# Bacterial recombinase family protein: antibody Fv variants

Target, a recombinase family protein from Bacteria: MKKVAIYARVSTTDKEQDLDTQLIPLQEYVKSRGWEVFRVYSDKVSGATEKRQELSELMEGAYKRLFDIVLVYRFDRFARSTKHLIASLEEFSSLGIDFISYNENIDTSTPIGKAMFTIISAFAELERSII

Starting antibody Fv, with H: for the heavy chain, L: for the light chain, and each chain numbered sequentially: VH: EVQLVESGGGLVQPGGSLRLSCAASGFTDDDLDIHWVRQAPGKGLEWVAYINEEYDYTSYADSVKGRFTISADTSKNTAYLQMNSLRAEDTAVYYCARNTGGFEHYFDYWGQGTLVTVSS VL: DIQMTQSPSSLSASVGDRVTITCRASQSIENALAWYQQKPGKAPKLLIYSANTLQSGVPSRFSGSRSGTDFTLTISSLQPEDFATYYCQQYYSLPLTFGQGTKVEIK

The two are predicted to dock like this:
């Protein structure tokens, strides 16, 4: 049975309802696939310097190999930039962890999802070399 | 030239504190992900701590958890190991190390090491 | 935590001998194993990663292999500069752990 780490992030100025907007569909997504929620990691951060404690705890679990999938509502809830997202996906792949972004319909556990990230990474690298 | 250079080692009494520094230079990536590994005199290697600021992540070996704090200053390309409540068994050469060929946690670059001696 | 049991703790051999050093992991670590060489007063030097991949600049007399949870470092023909202590390290999961080391001495 696949174990899923769910990650969600909102600002401290957001309503509590905004966190549920992310979590309810993700928990239904896990249930519909017969997977198990290992843990829900959520951060409610304000200001640019506030530490994302639950992201740190998610990475602790990843490095200890406690779950098989990271699931987010949108990838910008996880990564600060496209560069950081690509780096994280490569790291998760080395740990045997699939990444799924619900809203973008991206799933690195599938050949198409992997191919999409390979293509995106190549375009990002090409853009850097042209500059 | 690609380098890791440790500093800050010395002699300290039990219960005392030291701060080690690991200055990184010549790396082409913008990441400052550093491990500390120590070696007691005549003994083997022991992993101590890891920092990755992209995830706001730190981790520690059980033997030092609660006493040691790893941090970084990306503007100086330097990682730090704050060691508090030092014990005789913390006596070791402390190395900083990283992997620059990928995301895996084996170490292709090591500093020269800095000696910490905890003795009355 | 994953324990790495390294053997032997020391060995003596002559120049030209074939030397083997073994590490056993307490659980599966796939191919996430590295080998290091350390000379007195120096930092460790990476020899092998991914169980059997030679680091750039390492002589081809060094090789690594895996059988299940057993890993072997082989020096096919020992040279005088290979006098050192050797360590294995798993990087499958945190905490990272090392074998206790093998000191290779020349007869």
């Amino acid at each position: 049975m696949k174990k899923v780490a769910i990650y969600a992030r909102v600002s401290t100025t957001d309503k509590e309802q905004d966190l549920d907007t992310q979590l309810i569909p993700l928990q239904e997504y896990v249930k519909s696939r017969g997977w198990e929620v290992f843990r829900v990691y959520s951060d409610k951060v304000s200001g640019a310097t506030e530490k994302r404690q639950e992201l740190s705890e998610l990475m602790e679990g990843a490095y200890k190999r406690l779950f098989d999938i990271v699931l987010v509502y949108r990838f910008d809830r996880f990564a600060r930039s496209t560069k950081h997202l690509i780096a994280s996906l490569e790291e998760f792949s080395s740990l045997g962890i699939d990444f799924i972004s619900y809203n973008e319909n991206i799933d690195t556990s599938t050949p198409i999802g992997k191919a999409m990230f390979t293509i995106i990474s190549a375009f990002a690298e090409l853009e850097r070399s042209i500059i | 030239e690609v380098q890791l250079v440790e500093s800050g080692g010395g002699l300290v009494q039990p219960g005392g504190s030291l701060r080690l520094s690991c200055a990184a230079s010549g790396f082409t990536d913008d990441d400052l992900d550093i491990h500390w590994v120590r070696q007691a005199p005549g003994k083997g290697l022991e992993w101590v701590a890891y920092i990755n600021e992209e995830y706001d992540y730190t981790s520690y070996a059980d033997s030092v958890k609660g006493r040691f704090t790893i941090s970084a200053d990306t503007s100086k390309n330097t990682a730090y190991l704050q060691m508090n409540s030092l014990r005789a068994e913390d006596t070791a050469v402390y190395y900083c190390a990283r992997n620059t060929g990928g995301f895996e946690h084996y170490f292709d670059y090591w500093g020269q090491g800095t000696l910490v001696t905890v003795s009355s | 935590d994953i324990q790495m049991t390294q053997s032997p703790s020391s060995l003596s051999a002559s120049v030209g001998d074939r030397v083997t050093i073994t590490c056993r992991a307490s659980q599966s670590i796939e191919n996430a194993l590295a080998w290091y060489q350390q000379k007195p007063g120096k930092a460790p030097k990476l020899l092998i990663y991914s169980a059997n991949t030679l680091q750039s600049g390492v002589p081809s007399r060094f090789s690594g292999s895996r059988s299940g949870t057993d890993f072997t470092l082989t020096i096919s023909s020992l040279q005088p500069e290979d006098f050192a202590t050797y360590y294995c390290q798993q990087y499958y999961s945190l905490p990272l752990t090392f074998g206790q080391g093998t000191k290779v001495e020349i007869k």

Every structure and every change in binding described here was computed by a model from predicted interfaces, not measured in a laboratory.

## 1. H: aspartate 29 to phenylalanine, with H: tyrosine 55 to phenylalanine

The starting design served as the first baseline. In its CDR-H1, H:Asp29 had no steady contact with the target. In CDR-H2, H:Tyr55 lay against target Met59 and Ser88 and hydrogen-bonded to target Ser88 and Glu91. This variant put phenylalanine at both positions.

Computed binding went down by a large margin, and the baseline stayed as it was. The model could not place either new ring reliably, so there were no new contacts to read. Phenylalanine 55 cannot make the tyrosine hydroxyl's hydrogen bonds, which may have contributed, but the pair does not show which substitution did the harm.

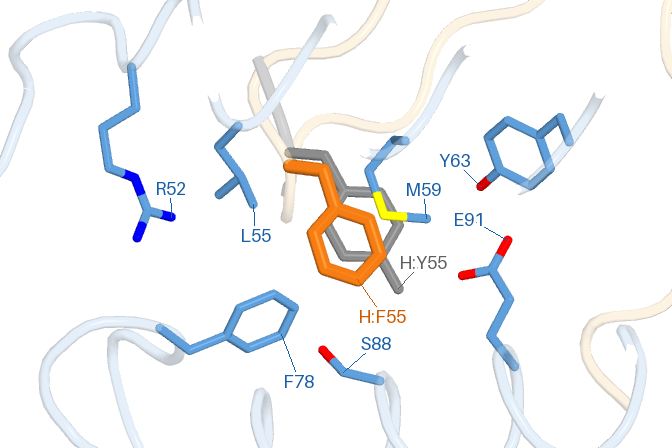
H: tyrosine 55 to phenylalanine near target Met59, Ser88 and Glu91, with the old side chain in gray, the new one in orange and target residues in blue. Here and below, any dashes link polar atoms that lie close in one sampled model; a bond that most other predictions lack is treated as absent in the text.

## 2. L: tyrosine 92 to leucine

L:Tyr92 sits in CDR-L3. Its backbone hydrogen-bonded to target Arg65, and its side chain rested on the same arginine. Leucine is still nonpolar but has no aromatic ring.

The variant was predicted to bind much worse, and the baseline was kept. No dependable position emerged for the leucine. A likely reason is the loss of the flat aromatic surface that had covered target Arg65.

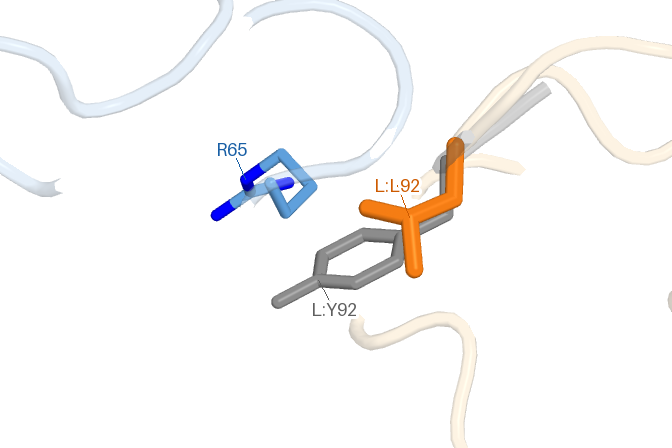
L: tyrosine 92 to leucine, shown beside target Arg65.

## 3. L: tyrosine 92 to tryptophan

The same light-chain position was tested with a larger aromatic residue. In the baseline, L:Tyr92 still met target Arg65 through both its backbone and its ring.

Predicted affinity fell, though less severely than with leucine, and the substitution was not carried forward. The tryptophan's placement was uncertain, so its contacts cannot be listed. Tryptophan keeps the aromatic character, so a missing ring cannot account for this drop, and the contacts offer no other explanation.

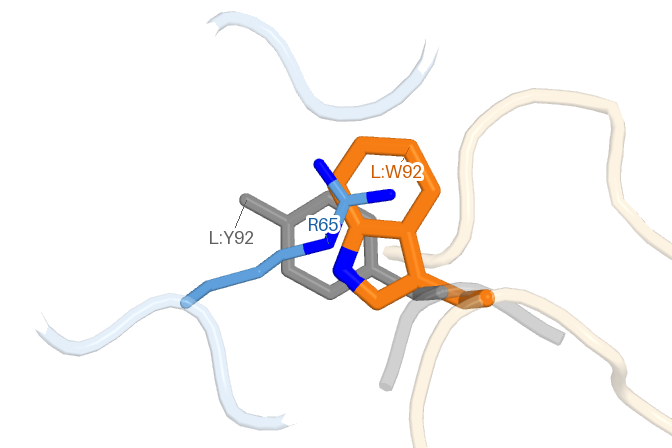
L: tyrosine 92 to tryptophan, shown beside target Arg65.

## 4. H: aspartate 33 to arginine

H:Asp33, in CDR-H1, made no steady contact with the target. The substitution replaced its negative charge with a positive one on a longer side chain.

This variant ranked better in the predictions and became the new baseline. H:Arg33 formed a salt bridge with target Glu91, and the neighboring H:Asp31 gained a hydrogen bond to target His84. The probable benefit is charge pairing: an arginine can attract target Glu91, whereas an aspartate would tend to repel it.

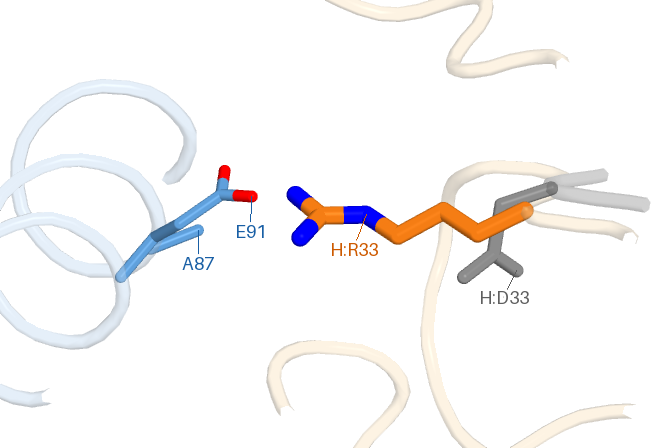
H: aspartate 33 to arginine, shown with target Ala87 and Glu91.

## 5. L: tyrosine 92 to glycine

With H:Arg33 now in the baseline, L:Tyr92 was changed again. It still hydrogen-bonded to target Arg65 through its backbone and covered that residue with its ring. Glycine removes the side chain altogether.

Computed binding dropped sharply, leaving the baseline unchanged. The model gave no trustworthy arrangement for the glycine. Losing all the side-chain contact with target Arg65 is the simplest explanation, and it agrees with the result for leucine.

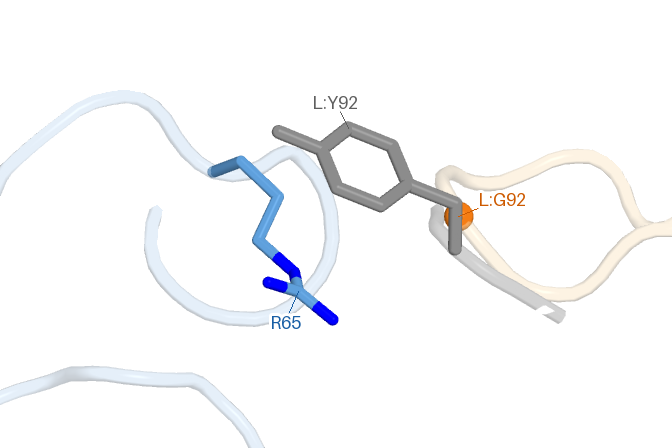
L: tyrosine 92 to glycine, laid onto the earlier design's pose beside target Arg65.

## 6. H: tyrosine 55 to arginine, with H: phenylalanine 103 to arginine

In this baseline, H:Tyr55 lay against target Leu55, Met59, Phe78 and Ser88, with hydrogen bonds to target Ser88 and Glu91. H:Phe103, in CDR-H3, packed against target Ala87, Glu90 and Glu91. Both aromatic residues became arginine.

The variant ranked far worse by prediction and was set aside. Neither arginine settled into a credible position. One possibility is that a charged side chain at 55 suited the nonpolar target residues Leu55, Met59 and Phe78 poorly. The two substitutions were made together, however, so the loss cannot be assigned to either.

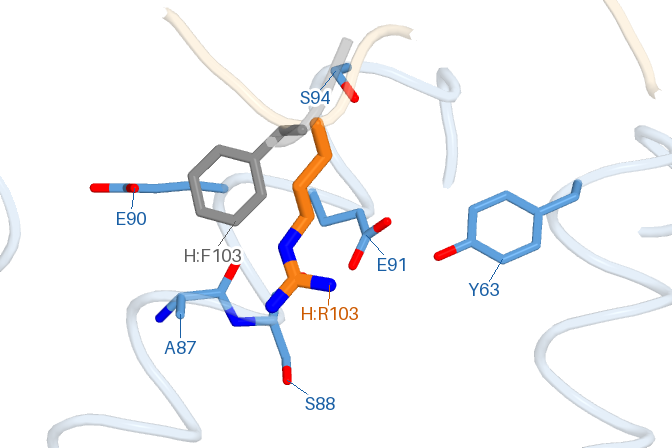
H: phenylalanine 103 to arginine, laid onto the earlier design's pose near target Ala87, Glu90 and Glu91.

## 7. H: threonine 28 to isoleucine, with H: phenylalanine 103 to arginine

Arginine was tried at H:103 again, this time with tyrosine left at H:55. H:Phe103 still packed against target Ala87, Glu90 and Glu91. Its partner in the edit, H:Thr28 in CDR-H1, had no steady target contact.

Predicted affinity rose, and both substitutions entered the baseline. H:Arg103 kept all three packing contacts and added a salt bridge with target Glu91, while H:Ile28 still touched nothing steadily. Two contacts disappeared: the hydrogen bond from H:Asp31 to target His84 and the packing of H:Tyr57 on target Ser56. The new charge pair is the likelier source of the gain, but the isoleucine was never tested separately.

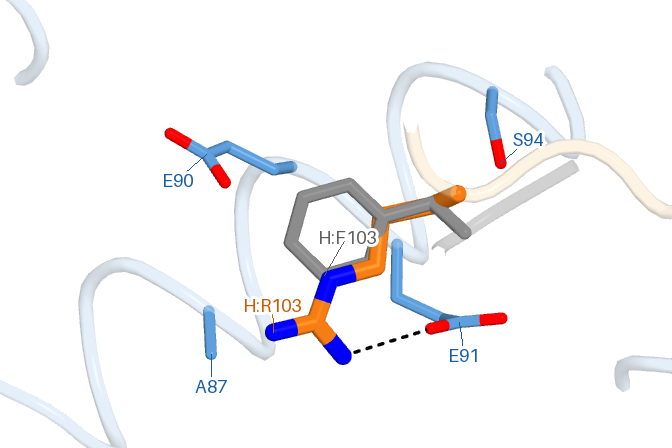
H: phenylalanine 103 to arginine, shown with target Ala87, Glu90, Glu91 and Ser94.

## 8. H: aspartate 31 to tyrosine, with H: tyrosine 55 to arginine

H:Asp31, in CDR-H1, no longer had a steady target contact in the new baseline. H:Tyr55 packed against target Met59, Ser88 and Glu91 and hydrogen-bonded to target Ser88. The variant placed tyrosine at 31 and arginine at 55.

It was predicted to bind far worse, so the baseline did not move. Neither replacement could be positioned with confidence. Arginine at 55 had now appeared in two poor pairs with different partners. This suggests that the position favors a ring over a charged chain, although neither pair proves it.

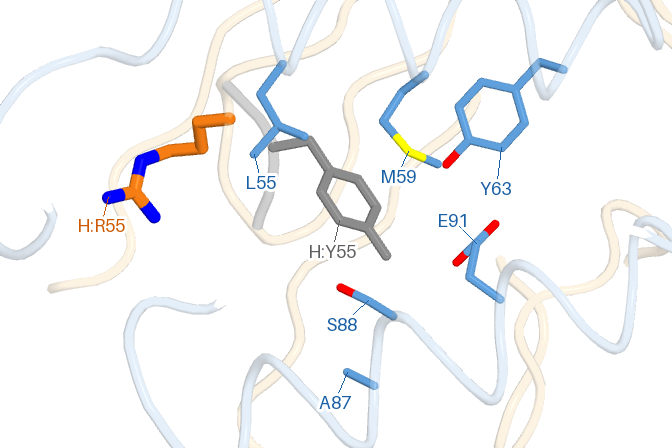
H: tyrosine 55 to arginine, laid onto the earlier design's pose near target Met59, Ser88 and Glu91.

## 9. H: glutamate 104 to aspartate, with L: leucine 94 to alanine

H:Glu104, in CDR-H3, made only marginal contact with target Ser94. L:Leu94, in CDR-L3, shared a backbone-to-backbone hydrogen bond with target Tyr63 and also packed against it. Both substitutions shortened the side chain.

Computed binding was essentially unchanged, and the baseline was retained. H:Asp104 kept its slight contact, and L:Ala94 kept both the hydrogen bond and the packing. Elsewhere, H:Glu54 and H:Asp56 gained contacts with target Arg52, and H:Tyr57 regained target Ser56, without a visible benefit in the ranking. The backbone bond at L:94 probably helps explain the tolerance, since it does not require a particular side chain.

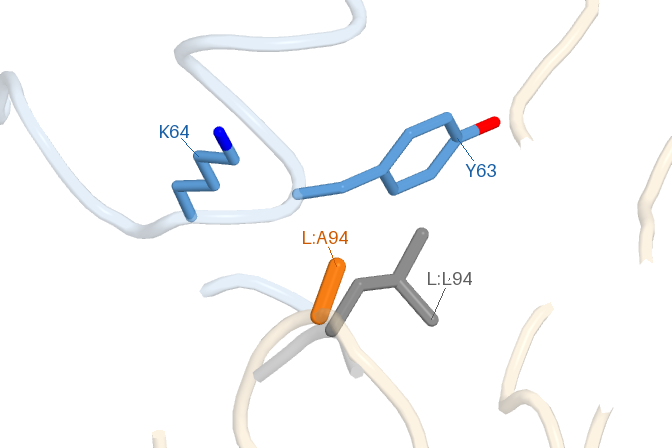
L: leucine 94 to alanine, shown with target Tyr63 and Lys64.

## 10. H: tyrosine 57 to aspartate

H:Tyr57, in CDR-H2, packed against target Met59, Glu60 and Tyr63 and hydrogen-bonded to target Glu60. Aspartate is smaller, negatively charged and not aromatic.

Predicted affinity fell steeply, and tyrosine stayed in the baseline. The aspartate had no reliable placement. The likely cost was the broad ring that had covered three target residues, which so small a side chain cannot replace.

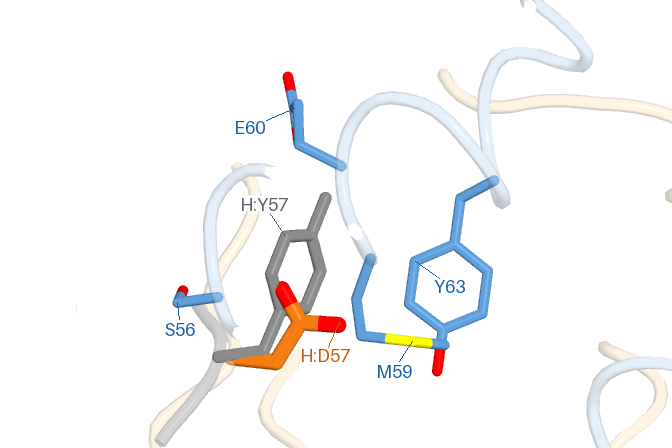
H: tyrosine 57 to aspartate, laid onto the earlier design's pose near target Ser56, Met59, Glu60 and Tyr63.

## 11. H: tyrosine 50 to threonine, with L: tyrosine 92 to threonine

This variant changed one tyrosine on each chain. H:Tyr50, in CDR-H2, packed against target Tyr63, while L:Tyr92 held target Arg65 through its backbone and ring. Threonine is small and polar.

The pair ranked much worse in the computed comparison and was dropped. The model was unsure where either threonine belonged. Losing two aromatic surfaces at once is a reasonable explanation, but the share owed to each position is unknown.

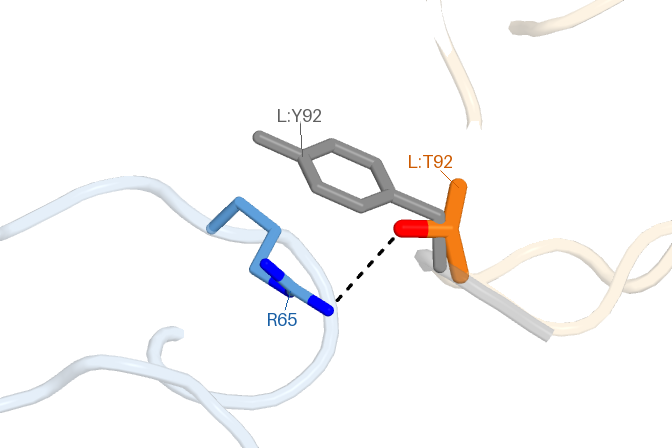
L: tyrosine 92 to threonine, shown beside target Arg65.

## 12. H: tyrosine 57 to lysine

H:Tyr57 was changed once more, with its contacts to target Met59, Glu60 and Tyr63 intact in the baseline. Lysine offers a long side chain and a positive charge that could, in principle, attract target Glu60.

The variant was predicted to bind far worse, and the baseline held. No secure contacts could be assigned to the lysine. Aspartate and lysine carry opposite charges yet fared similarly, so the shared loss of the aromatic ring is the more plausible cause.

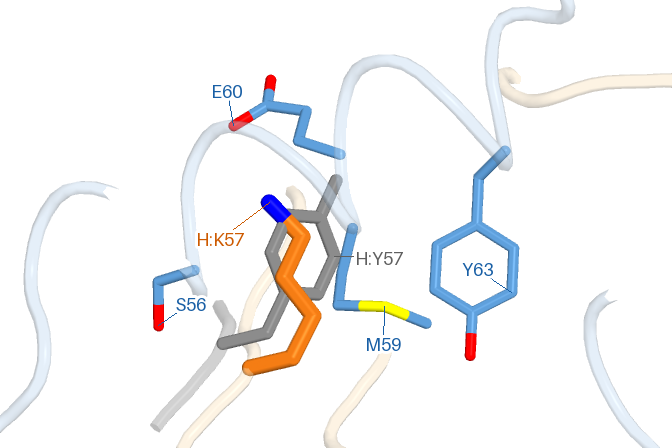
H: tyrosine 57 to lysine, shown with target Ser56, Met59, Glu60 and Tyr63.

## 13. H: tyrosine 55 to phenylalanine

This substitution returned to H:55 without a partner. In the baseline, H:Tyr55 packed against target Met59, Ser88 and Glu91 and hydrogen-bonded to target Ser88. Phenylalanine keeps the ring but removes the hydroxyl.

Computed binding went up by a large margin, and the variant became the new baseline. H:Phe55 kept the three packing contacts and added target His84 and Ala87. Nearby, H:Tyr50 gained a hydrogen bond to target Tyr63, and H:Glu54 gained a backbone hydrogen bond to target Arg80 and packing on target Lys83. A less polar ring probably suits target Met59 and Ala87 well enough to outweigh the lost hydrogen bond. The earlier failure of this substitution came with H:Phe29 and in a different baseline, so either could account for the contrast.

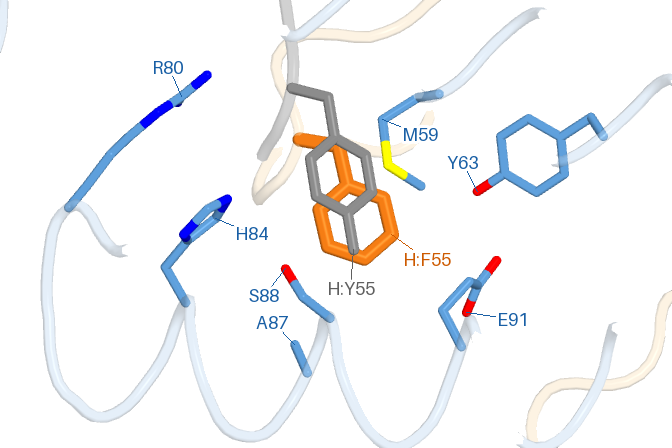
H: tyrosine 55 to phenylalanine, shown with target Met59, His84, Ala87, Ser88 and Glu91.

## 14. H: aspartate 30 to tryptophan, with H: glutamate 54 to aspartate

H:Asp30, in CDR-H1, formed a salt bridge with target Lys83. H:Glu54, in CDR-H2, formed another, packed on target Lys83 and His84, and hydrogen-bonded to target Arg80 through its backbone and to the backbone of target His84 through its side chain.

The variant ranked worse by prediction, and the baseline stayed in place. H:Trp30 found no steady contact, while H:Asp54 kept only target His84, through packing and a backbone hydrogen bond. H:Phe55 also shifted, losing target His84 and Ala87 but gaining target Leu55 and Phe78, and H:Asn52 gained a hydrogen bond to target Tyr63. The loss of both salt bridges to target Lys83 probably mattered, though the two substitutions cannot be separated.

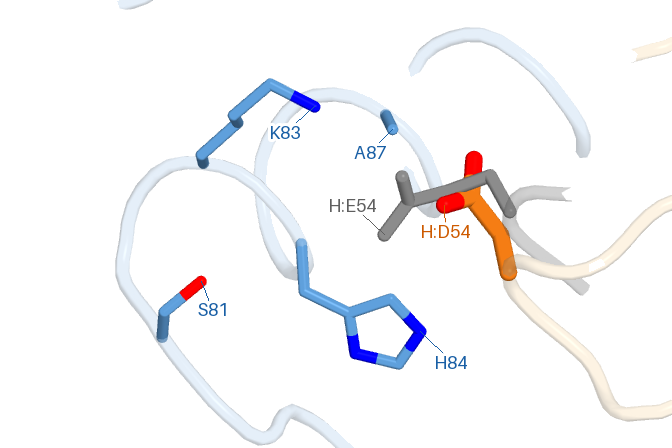
H: glutamate 54 to aspartate, shown with target Ser81, Lys83, His84 and Ala87.

## 15. L: tyrosine 92 to tryptophan

Tryptophan was tried at L:92 again, now against the baseline carrying H:Phe55. L:Tyr92 still made its backbone hydrogen bond to target Arg65 and packed against it.

Predicted affinity was about the same, so the baseline kept its tyrosine. L:Trp92 preserved both contacts, which fits the level result. The same substitution had ranked worse in the starting design, so its effect appears to depend on the rest of the interface.

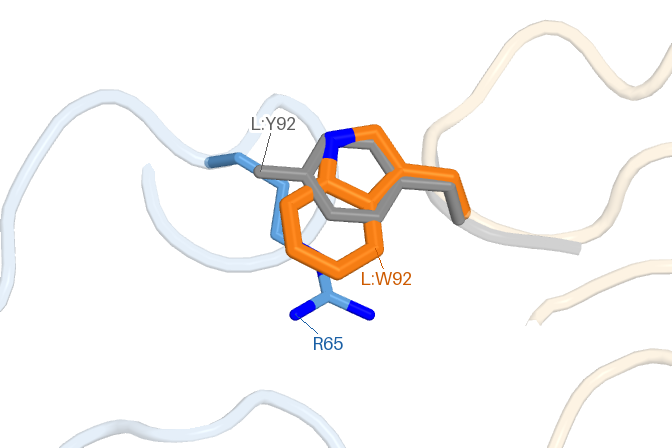
L: tyrosine 92 to tryptophan, shown beside target Arg65.

## The best design

The best design overall was the variant from section 13, which combines H:Ile28, H:Arg33, H:Phe55 and H:Arg103. Its computed binding was far better than that of the starting design.

Sequence of the best design: VH: EVQLVESGGGLVQPGGSLRLSCAASGFIDDDLRIHWVRQAPGKGLEWVAYINEEFDYTSYADSVKGRFTISADTSKNTAYLQMNSLRAEDTAVYYCARNTGGREHYFDYWGQGTLVTVSS VL: DIQMTQSPSSLSASVGDRVTITCRASQSIENALAWYQQKPGKAPKLLIYSANTLQSGVPSRFSGSRSGTDFTLTISSLQPEDFATYYCQQYYSLPLTFGQGTKVEIK

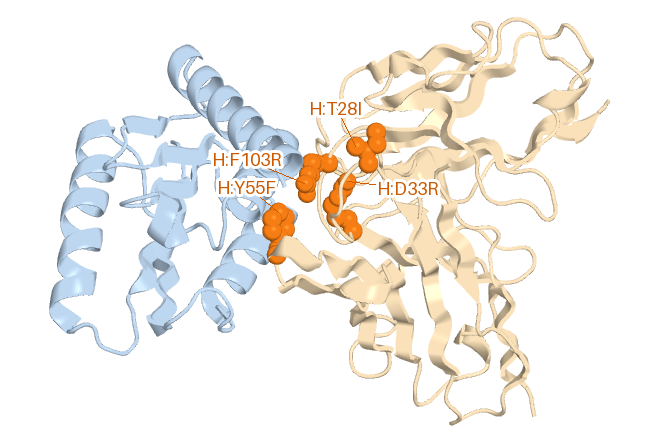
The whole complex, with the target in pale blue, the binder in pale orange and the side chains that differ from the start as orange spheres.

## What this target wants from a binder

The predictions favor aromatic residues at the center of the interface. At H:57, tyrosine covered target Met59, Glu60 and Tyr63, and neither aspartate nor lysine could replace it. At H:55, phenylalanine did best in the later baseline; arginine is best avoided there, though it was tested only in pairs. H:Tyr50 looks worth keeping against target Tyr63, on the weaker evidence of one paired change.

Charge should complement the target. Arginine at H:33 was favored on its own, facing target Glu91. Arginine at H:103 also reached target Glu90 and Glu91, but its gain came alongside H:Ile28, and it also appeared in one losing pair. Around target Lys83, the predictions favor keeping the acids H:Asp30 and H:Glu54, with the caution that they were changed together.

On the light chain, L:92 calls for an aromatic residue over target Arg65. Leucine and glycine were poor, threonine failed in a pair, and tryptophan matched tyrosine only in the later baseline. L:94 seems more forgiving, because alanine kept its contacts with target Tyr63.